Scientist: The target is the ribonuclease VapC, and the binder is a nanobody.

The target sequence is: MSVLFVLDASVTLAWCFEDEANAHALDILERLEEGEAVAPALWVLEVGNALLGAERRGRLTQAESTYFLELLRRLPIRIEETPHPRSWGEILSLARNHRLSTYGATYLDLAMRLGVPLATLDDALREAAVQCRVATL

The starting nanobody is: EVQLVESGGGVVQPGGSLRLSCAASGFSIGGRWMYWYRQAAGIERELIASIVGDFLLYYVDSVKGRFTISRDNSENTMYLQMNSLRAEDTGLYYCAANKGFIPGRHSYWGQGTLVTVSS

A model of the two together, with the target as the first chain:
């Protein structure tokens, strides 16, 4: 299986919550029948934090979070580690140049290094990807 | 108008089988996330199986290996094949349709079909 794209947390969370789901996010999910996505280790923390926040607001039960995580584990999503020297070097520079957080820049950096599209629903990240000639989904 | 209608419930002995159907009208089940829930008397309904697209299937551990979810888009109908039924499978079975992994305020629900497993 080939790497198809880098997966942003915004797309992942759109799969979880019906009021954030859209046809575009579903199209991205269906591509995983034919290959794999890659996400940085940060993605794991972002998804977990969003689920905790939703539980604390009463939007999800713990059982629903467990179900969602089990579905994610069955998807072909490979986790790529980001060395901290890169986080404070190239990623921080990318964030400055494109007015992103280092979180957003981590995804963009990964897509640039792998030479694959970036799947995101975040407008700022999409704009930065265009400036870096990274295709977006 | 949007409707989901379950059918196929009934009384069956332990070890028996039933096939539930969930017929949709007013929308196409293609490209939607479809779910089976069950509710035993006096407790909250629980998710037991789901199907997203044609490739992502989920089963709760208590039914894994015994139940099979499927869909027929040309008949706009989802199914639940239930084998090796046990007394604890007794309950009201609901189908649901949604655009996300977790059903919520925009989900469509059926009225339920009763399954009774008794000796």
């Amino acid at each position: 299986m080939s790497v198809l794209f880098v997966l942003d947390a915004s797309v992942t969370l759109a799969w979880c919550f019906e009021d954030e789901a859209n046809a575009h996010a579903l199209d991205i999910l269906e591509r995983l029948e034919e290959g794999e996505a890659v996400a940085p280790a940060l993605w794991v923390l972002e998804v977990g934090n969003a689920l905790l926040g939703a539980e604390r607001r009463g939007r999800l039960t713990q059982a629903e979070s467990t179900y969602f995580l089990e579905l994610l584990r069955r998807l072909p999503i490979r986790i790529e580690e980001t060395p901290h020297p890169r986080s404070w070097g190239e990623i921080l520079s990318l964030a400055r140049n494109h007015r992103l957080s280092t979180y957003g820049a981590t995804y963009l950096d990964l897509a640039m290094r792998l030479g694959v599209p970036l799947a995101t629903l975040d407008d700022a990240l999409r704009e930065a990807a265009v400036q870096c000639r990274v295709a977006t989904l | 108008e949007v409707q989901l209608v379950e059918s196929g419930g009934g009384v069956v002995q332990p070890g028996g089988s039933l096939r539930l159907s969930c017929a949709a009208s007013g929308f196409s089940i293609g490209g939607r996330w479809m779910y089976w829930y069950r509710q035993a008397a006096g407790i909250e309904r629980e998710l037991i199986a789901s199907i997203v697209g044609d490739f992502l299937l989920y089963y709760v551990d208590s039914v894994k290996g015994r139940f099979t979810i499927s869909r027929d888009n040309s008949e706009n109908t989802m199914y639940l094949q239930m084998n090796s039924l046990r007394a604890e499978d007794t309950g009201l079975y609901y189908c649901a349709a949604n655009k996300g992994f977790i059903p919520g305020r925009h989900s469509y629900w059926g009225q339920g079909t009763l399954v009774t497993v008794s000796s």

What does the site look like?

Colleague: It is mostly helical. The target offers hydrophobic side chains, including Trp15, Leu26, Leu29, Tyr67, Phe68, Leu71 and Leu75, alongside acidic Asp27, Glu30 and Glu33, with Glu18 on a loop. Numbering runs sequentially along each chain, without an antibody scheme. All the structures and binding effects here are computational predictions, not measurements.

Scientist: In the nanobody's CDR3, the backbone of Gly104 hydrogen-bonds to target Glu18. Is G104N harmful or helpful?

Colleague: Neither, the prediction suggests, so the starting design remains the current lead. Asn104 makes no lasting contact, and binder His106 loses its backbone bond to Glu18, while binder Ile102 gains packing against target Cys16. Those bonds to Glu18 seem dispensable.

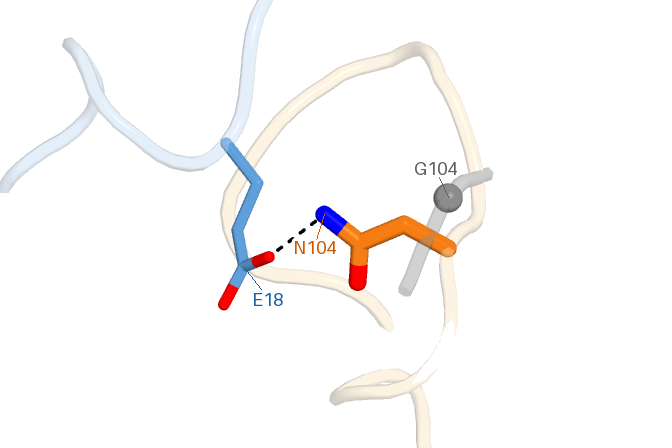
G104N is shown near target Glu18, with the old side chain gray, the new one orange and target residues blue. Dashes in these pictures mark polar contacts in a single prediction; some don't hold up in repeat predictions, and the text doesn't count them.

Scientist: Binder Ser107 bonds to Glu18 through both backbone and side chain. I'm curious whether S107L holds the target more firmly than the current lead does.

Colleague: No, far less firmly, as predicted. The variant cannot be placed reliably on the target, so its contacts offer no explanation. Leucine may be too bulky or too nonpolar beside the glutamate.

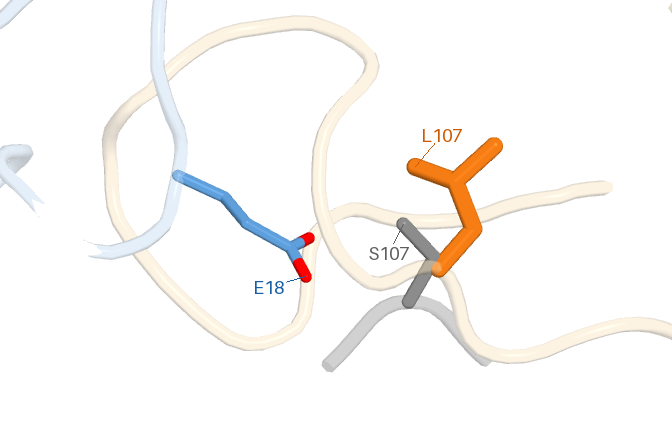
S107L is shown near target Glu18, with the variant laid onto the earlier design's pose.

Scientist: Does the nanobody bind better with S107G, which removes that serine's side chain?

Colleague: No, predicted binding is about the same, and serine stays. Gly107 only grazes target Glu18, and binder Gly104 and His106 lose their backbone bonds to it. That suggests leucine's trouble comes from what it adds, more than from the missing hydroxyl.

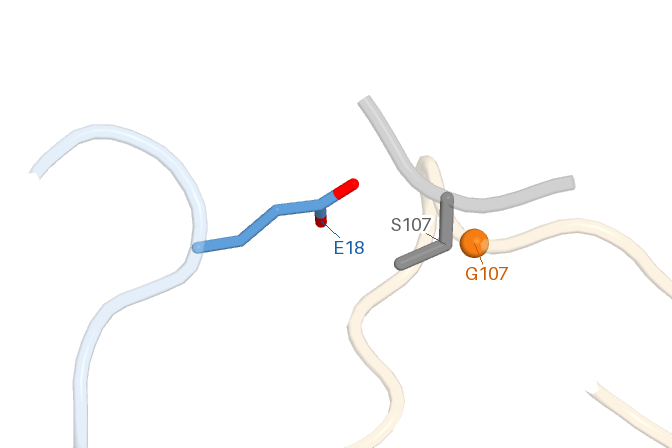
S107G is shown beside target Glu18.

Scientist: In CDR2, Val52 only brushes target Leu29. Is the V52Y variant worth pursuing?

Colleague: Yes, it is predicted to bind better and becomes the current lead. Tyr52 lies against target Leu26, Leu29 and Glu30 and hydrogen-bonds to Glu30. Binder Trp33 trades contact with target Leu26 for Leu71. The ring probably fills space that valine cannot reach, while its hydroxyl suits the acidic edge of the patch.

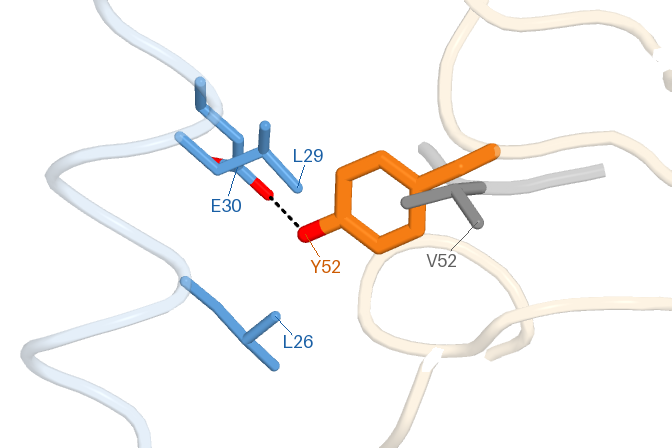
V52Y is shown with target Leu26, Leu29 and Glu30.

Scientist: Binder Tyr58 rests against target Tyr67 and Glu70. Is Y58I tolerated without loss of affinity?

Colleague: Yes, with predicted affinity essentially unchanged, though it isn't carried forward. Ile58 keeps the contact with Tyr67 and meets target Leu71 in place of Glu70. A branched hydrophobic side chain can apparently stand in for the ring.

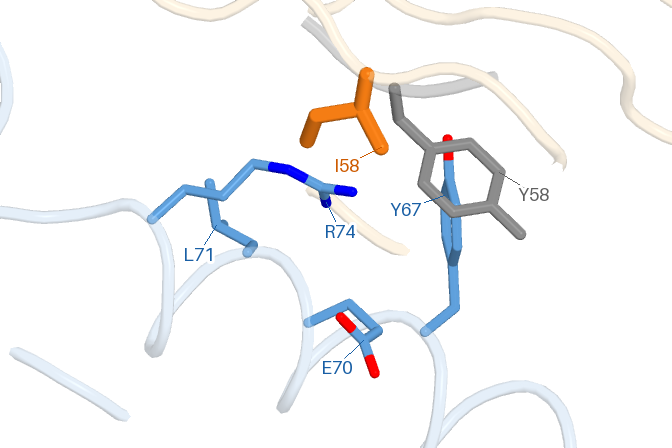
Y58I is shown with target Tyr67, Glu70, Leu71 and Arg74.

Scientist: Does Y58N, replacing the same tyrosine, sacrifice binding strength?

Colleague: Yes, predicted strength falls. Asn58 still touches target Tyr67 and adds a hydrogen bond to target Arg74, but packs against neither Glu70 nor Leu71. Since isoleucine is tolerated, nonpolar bulk seems to matter here, and a new hydrogen bond need not repay its loss.

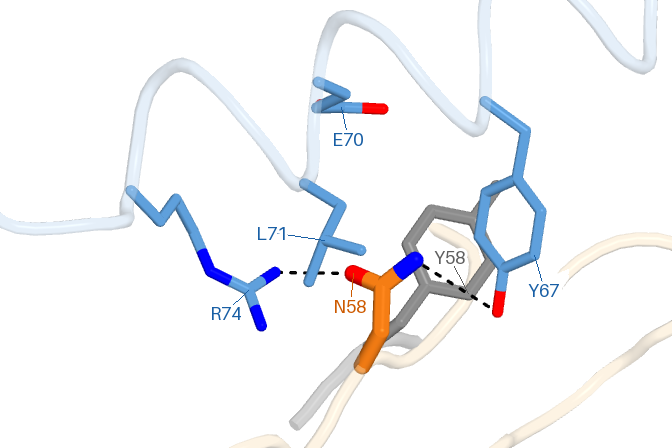
Y58N is shown with target Tyr67, Glu70, Leu71 and Arg74.

Scientist: Back in CDR3, Arg105 has only a glancing contact with target Glu18 in the current lead. Is R105P harmful or helpful?

Colleague: Neither, as modelled, so arginine stays. Pro105 touches Glu18 just as lightly, and binder Phe101 loses a backbone bond to target Tyr67. The arginine's charge probably contributes little, despite the acid nearby.

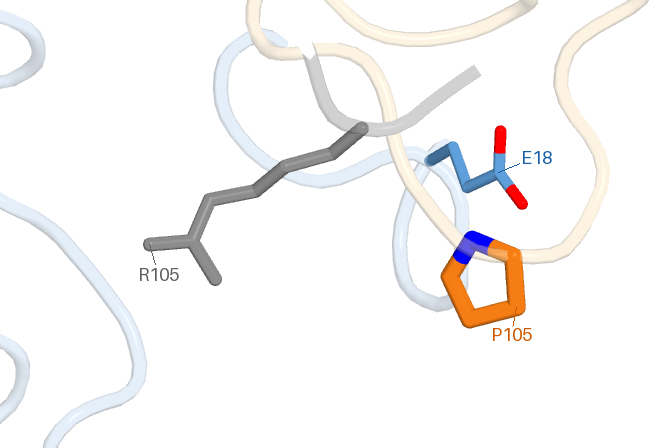
R105P is shown near target Glu18, with the old binder laid onto the new pose.

Scientist: Gly31 in CDR1 scarcely reaches target Leu26. I'd like to know whether G31R leaves the target more firmly bound.

Colleague: Yes, more firmly in the prediction, and it joins V52Y in the current lead. Arg31 lies against Leu26 and forms salt bridges with target Asp27 and Glu30. Arginine likely suits this spot because its long nonpolar stem can cover the leucine while its positive tip reaches the acids.

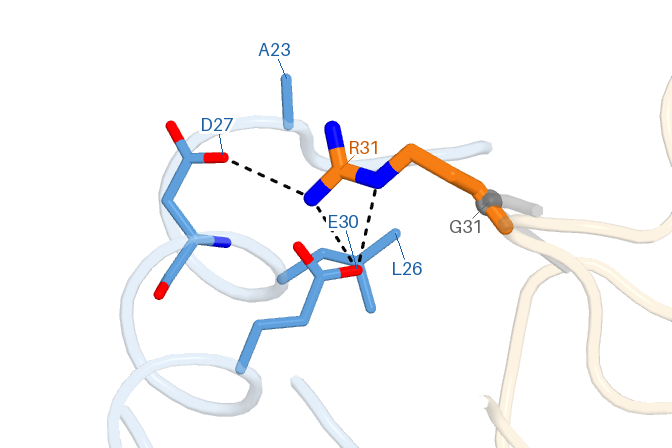
G31R is shown with target Ala23, Leu26, Asp27 and Glu30.

Scientist: Binder Tyr52 still covers target Leu26, Leu29 and Glu30 and bonds to Glu30. Does the nanobody bind better with Y52A?

Colleague: No, it is predicted to bind far worse. Ala52 has no stable contact with the target, and binder Phe55 shifts from target Leu29 to Leu32 and Leu75. A methyl group presumably leaves the tyrosine's patch uncovered.

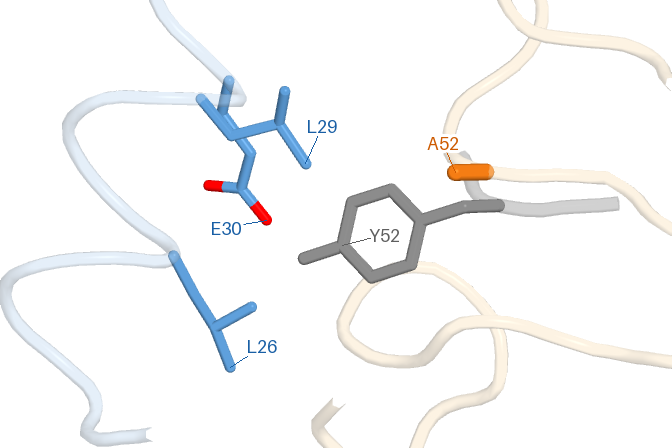
Y52A is shown with target Leu26, Leu29 and Glu30.

Scientist: Asp54 in CDR2 sits near target Glu33, which is also negative. Is the D54H variant worth pursuing?

Colleague: Not for binding, which is computed to be about the same, so aspartate stays. His54 removes the pairing of like charges but finds no lasting contact of its own. The repulsion may be mild to begin with.

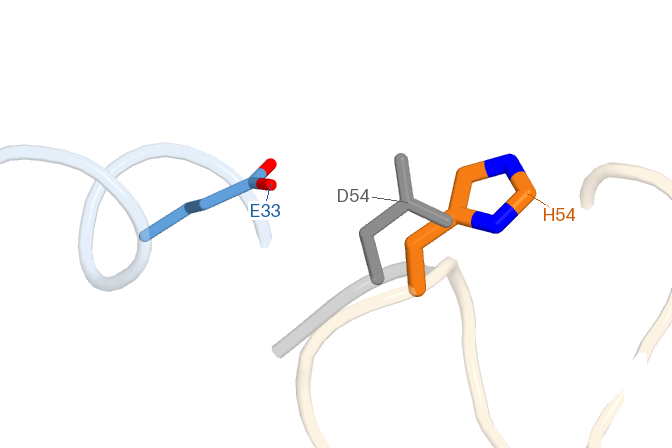
D54H is shown near target Glu33.

Scientist: Phe101 in CDR3 packs against target Trp15, Cys16, Phe68 and Leu71, and its backbone bonds to that of Trp15. Is F101A tolerated without loss of affinity?

Colleague: Yes, and predicted affinity even improves greatly, so the current lead takes it on. Ala101 keeps the backbone bond to Trp15, adds one to the backbone of Cys16 and still touches Phe68. Binder Ser50 gains packing with target Tyr67, and binder Phe55 with target Glu30 and Leu75. The ring may crowd the site, with alanine letting the loop and the wider binding face settle. A residue rich in contacts can still be too large.

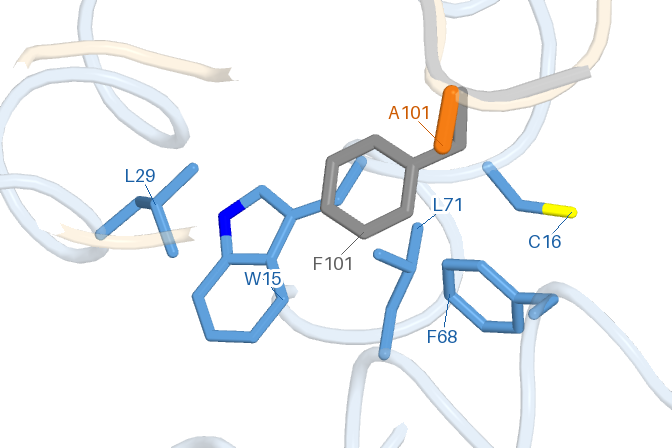
F101A is shown with target Trp15, Cys16, Leu29, Phe68 and Leu71.

Scientist: Leu56 in CDR2 nestles against target Leu71 and Leu75. Does L56H sacrifice binding strength?

Colleague: Yes, modelled binding weakens. His56 loses those leucines and merely skims target Arg74, while contacts elsewhere are both gained and lost. A polar ring is probably a poor match for this hydrophobic surface.

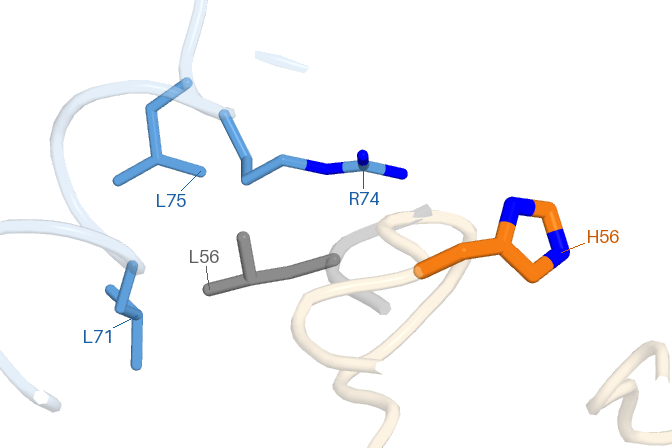
L56H is shown with target Leu71, Arg74 and Leu75.

Scientist: With Ala101 in place, binder Tyr52 keeps its contacts with target Leu26, Leu29 and Glu30. Is Y52A harmful or helpful in this setting?

Colleague: Very harmful, by the prediction. Ala52 hardly reaches Leu29, and binder Ser50 loses its packing with target Tyr67. Binder Arg31 gains a bond to the backbone of target Ala23, but neither that nor the altered CDR3 appears to make up for the ring.

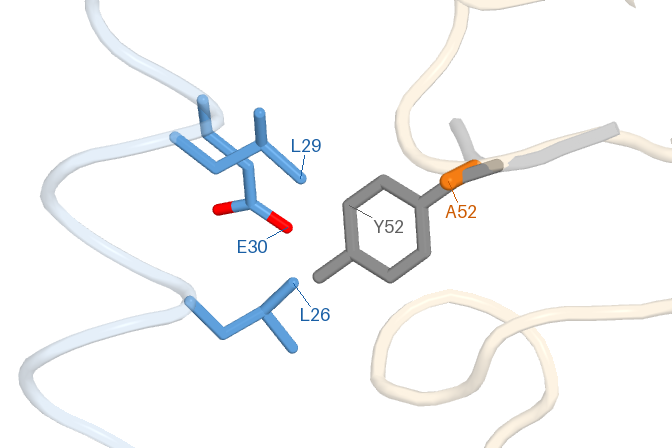
Y52A is shown in the Ala101 design with target Leu26, Leu29 and Glu30.

Scientist: Binder Leu57 lightly touches target Arg74. I wonder whether L57Q holds the target more firmly than the current lead does.

Colleague: No, about as firmly in the model, and leucine stays. Gln57 has the same faint contact, with no change elsewhere, so this side chain probably does little at the interface.

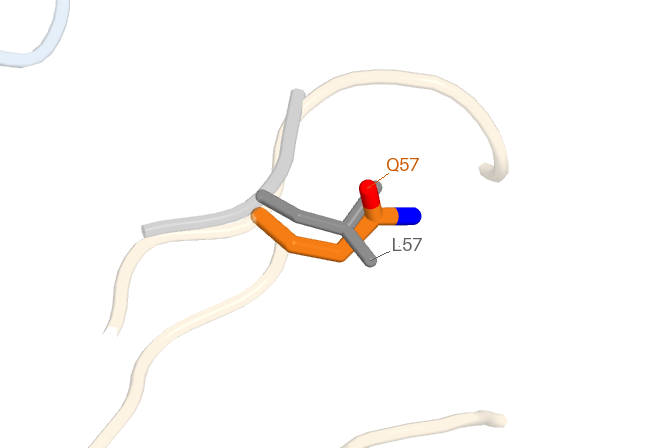
L57Q is shown with no target residue close enough to be drawn.

Scientist: Does the nanobody bind better with Y52V, returning valine to where tyrosine meets target Leu26, Leu29 and Glu30?

Colleague: No, predicted binding is worse. Val52 packs against Leu29 but loses Leu26 and Glu30, including the hydrogen bond. The loss is smaller than with alanine, which fits a position that rewards reach, although the roles of ring and hydroxyl aren't separated.

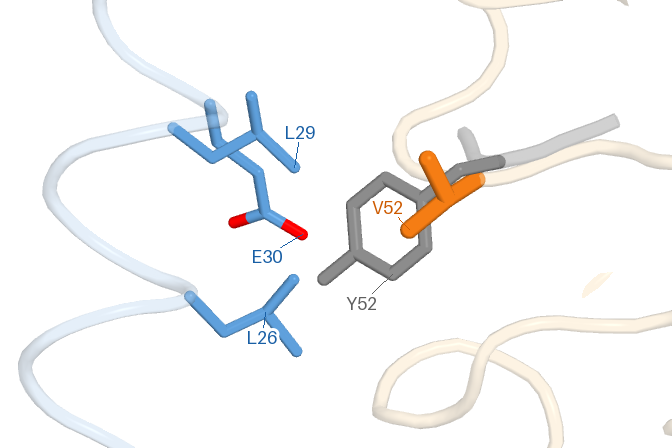
Y52V is shown with target Leu26, Leu29 and Glu30.

Scientist: Which design ranks best overall?

Colleague: The one with the substitutions G31R, V52Y and F101A. It is predicted to bind far better than the start, with a confidently modelled interface.

Its sequence is: EVQLVESGGGVVQPGGSLRLSCAASGFSIGRRWMYWYRQAAGIERELIASIYGDFLLYYVDSVKGRFTISRDNSENTMYLQMNSLRAEDTGLYYCAANKGAIPGRHSYWGQGTLVTVSS

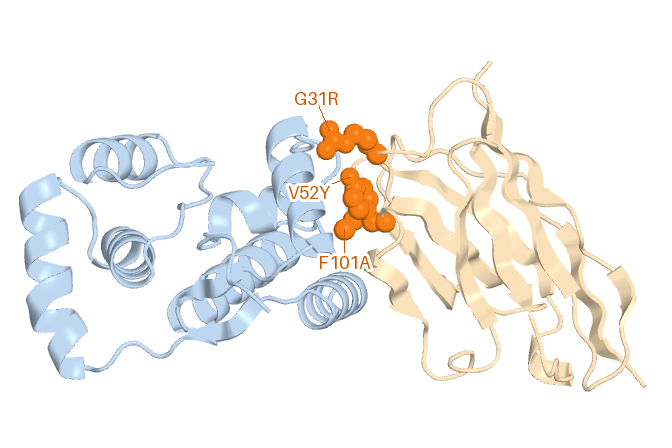
The final complex is shown with the target pale blue, the binder pale orange and the side chains changed by G31R, V52Y and F101A as orange spheres.

Scientist: So what does this target want from a binder?

Colleague: The predictions favor tyrosine at binder position 52, covering target Leu26 and Leu29 and bonding to Glu30, and arginine at binder position 31, pairing with target Asp27 and Glu30. At binder position 101 they favor small alanine, with the backbone bonding to target Trp15 and Cys16. They also favor hydrophobic side chains against the target helix bearing Tyr67 and Leu71: leucine at binder position 56, and tyrosine or isoleucine at 58.

The substitutions tried at binder positions 54, 57, 104 and 105 make little predicted difference, and 107 accepts serine or glycine. The predictions argue against shrinking 52, putting histidine at 56 or asparagine at 58, and placing bulk such as phenylalanine at 101 or leucine at 107.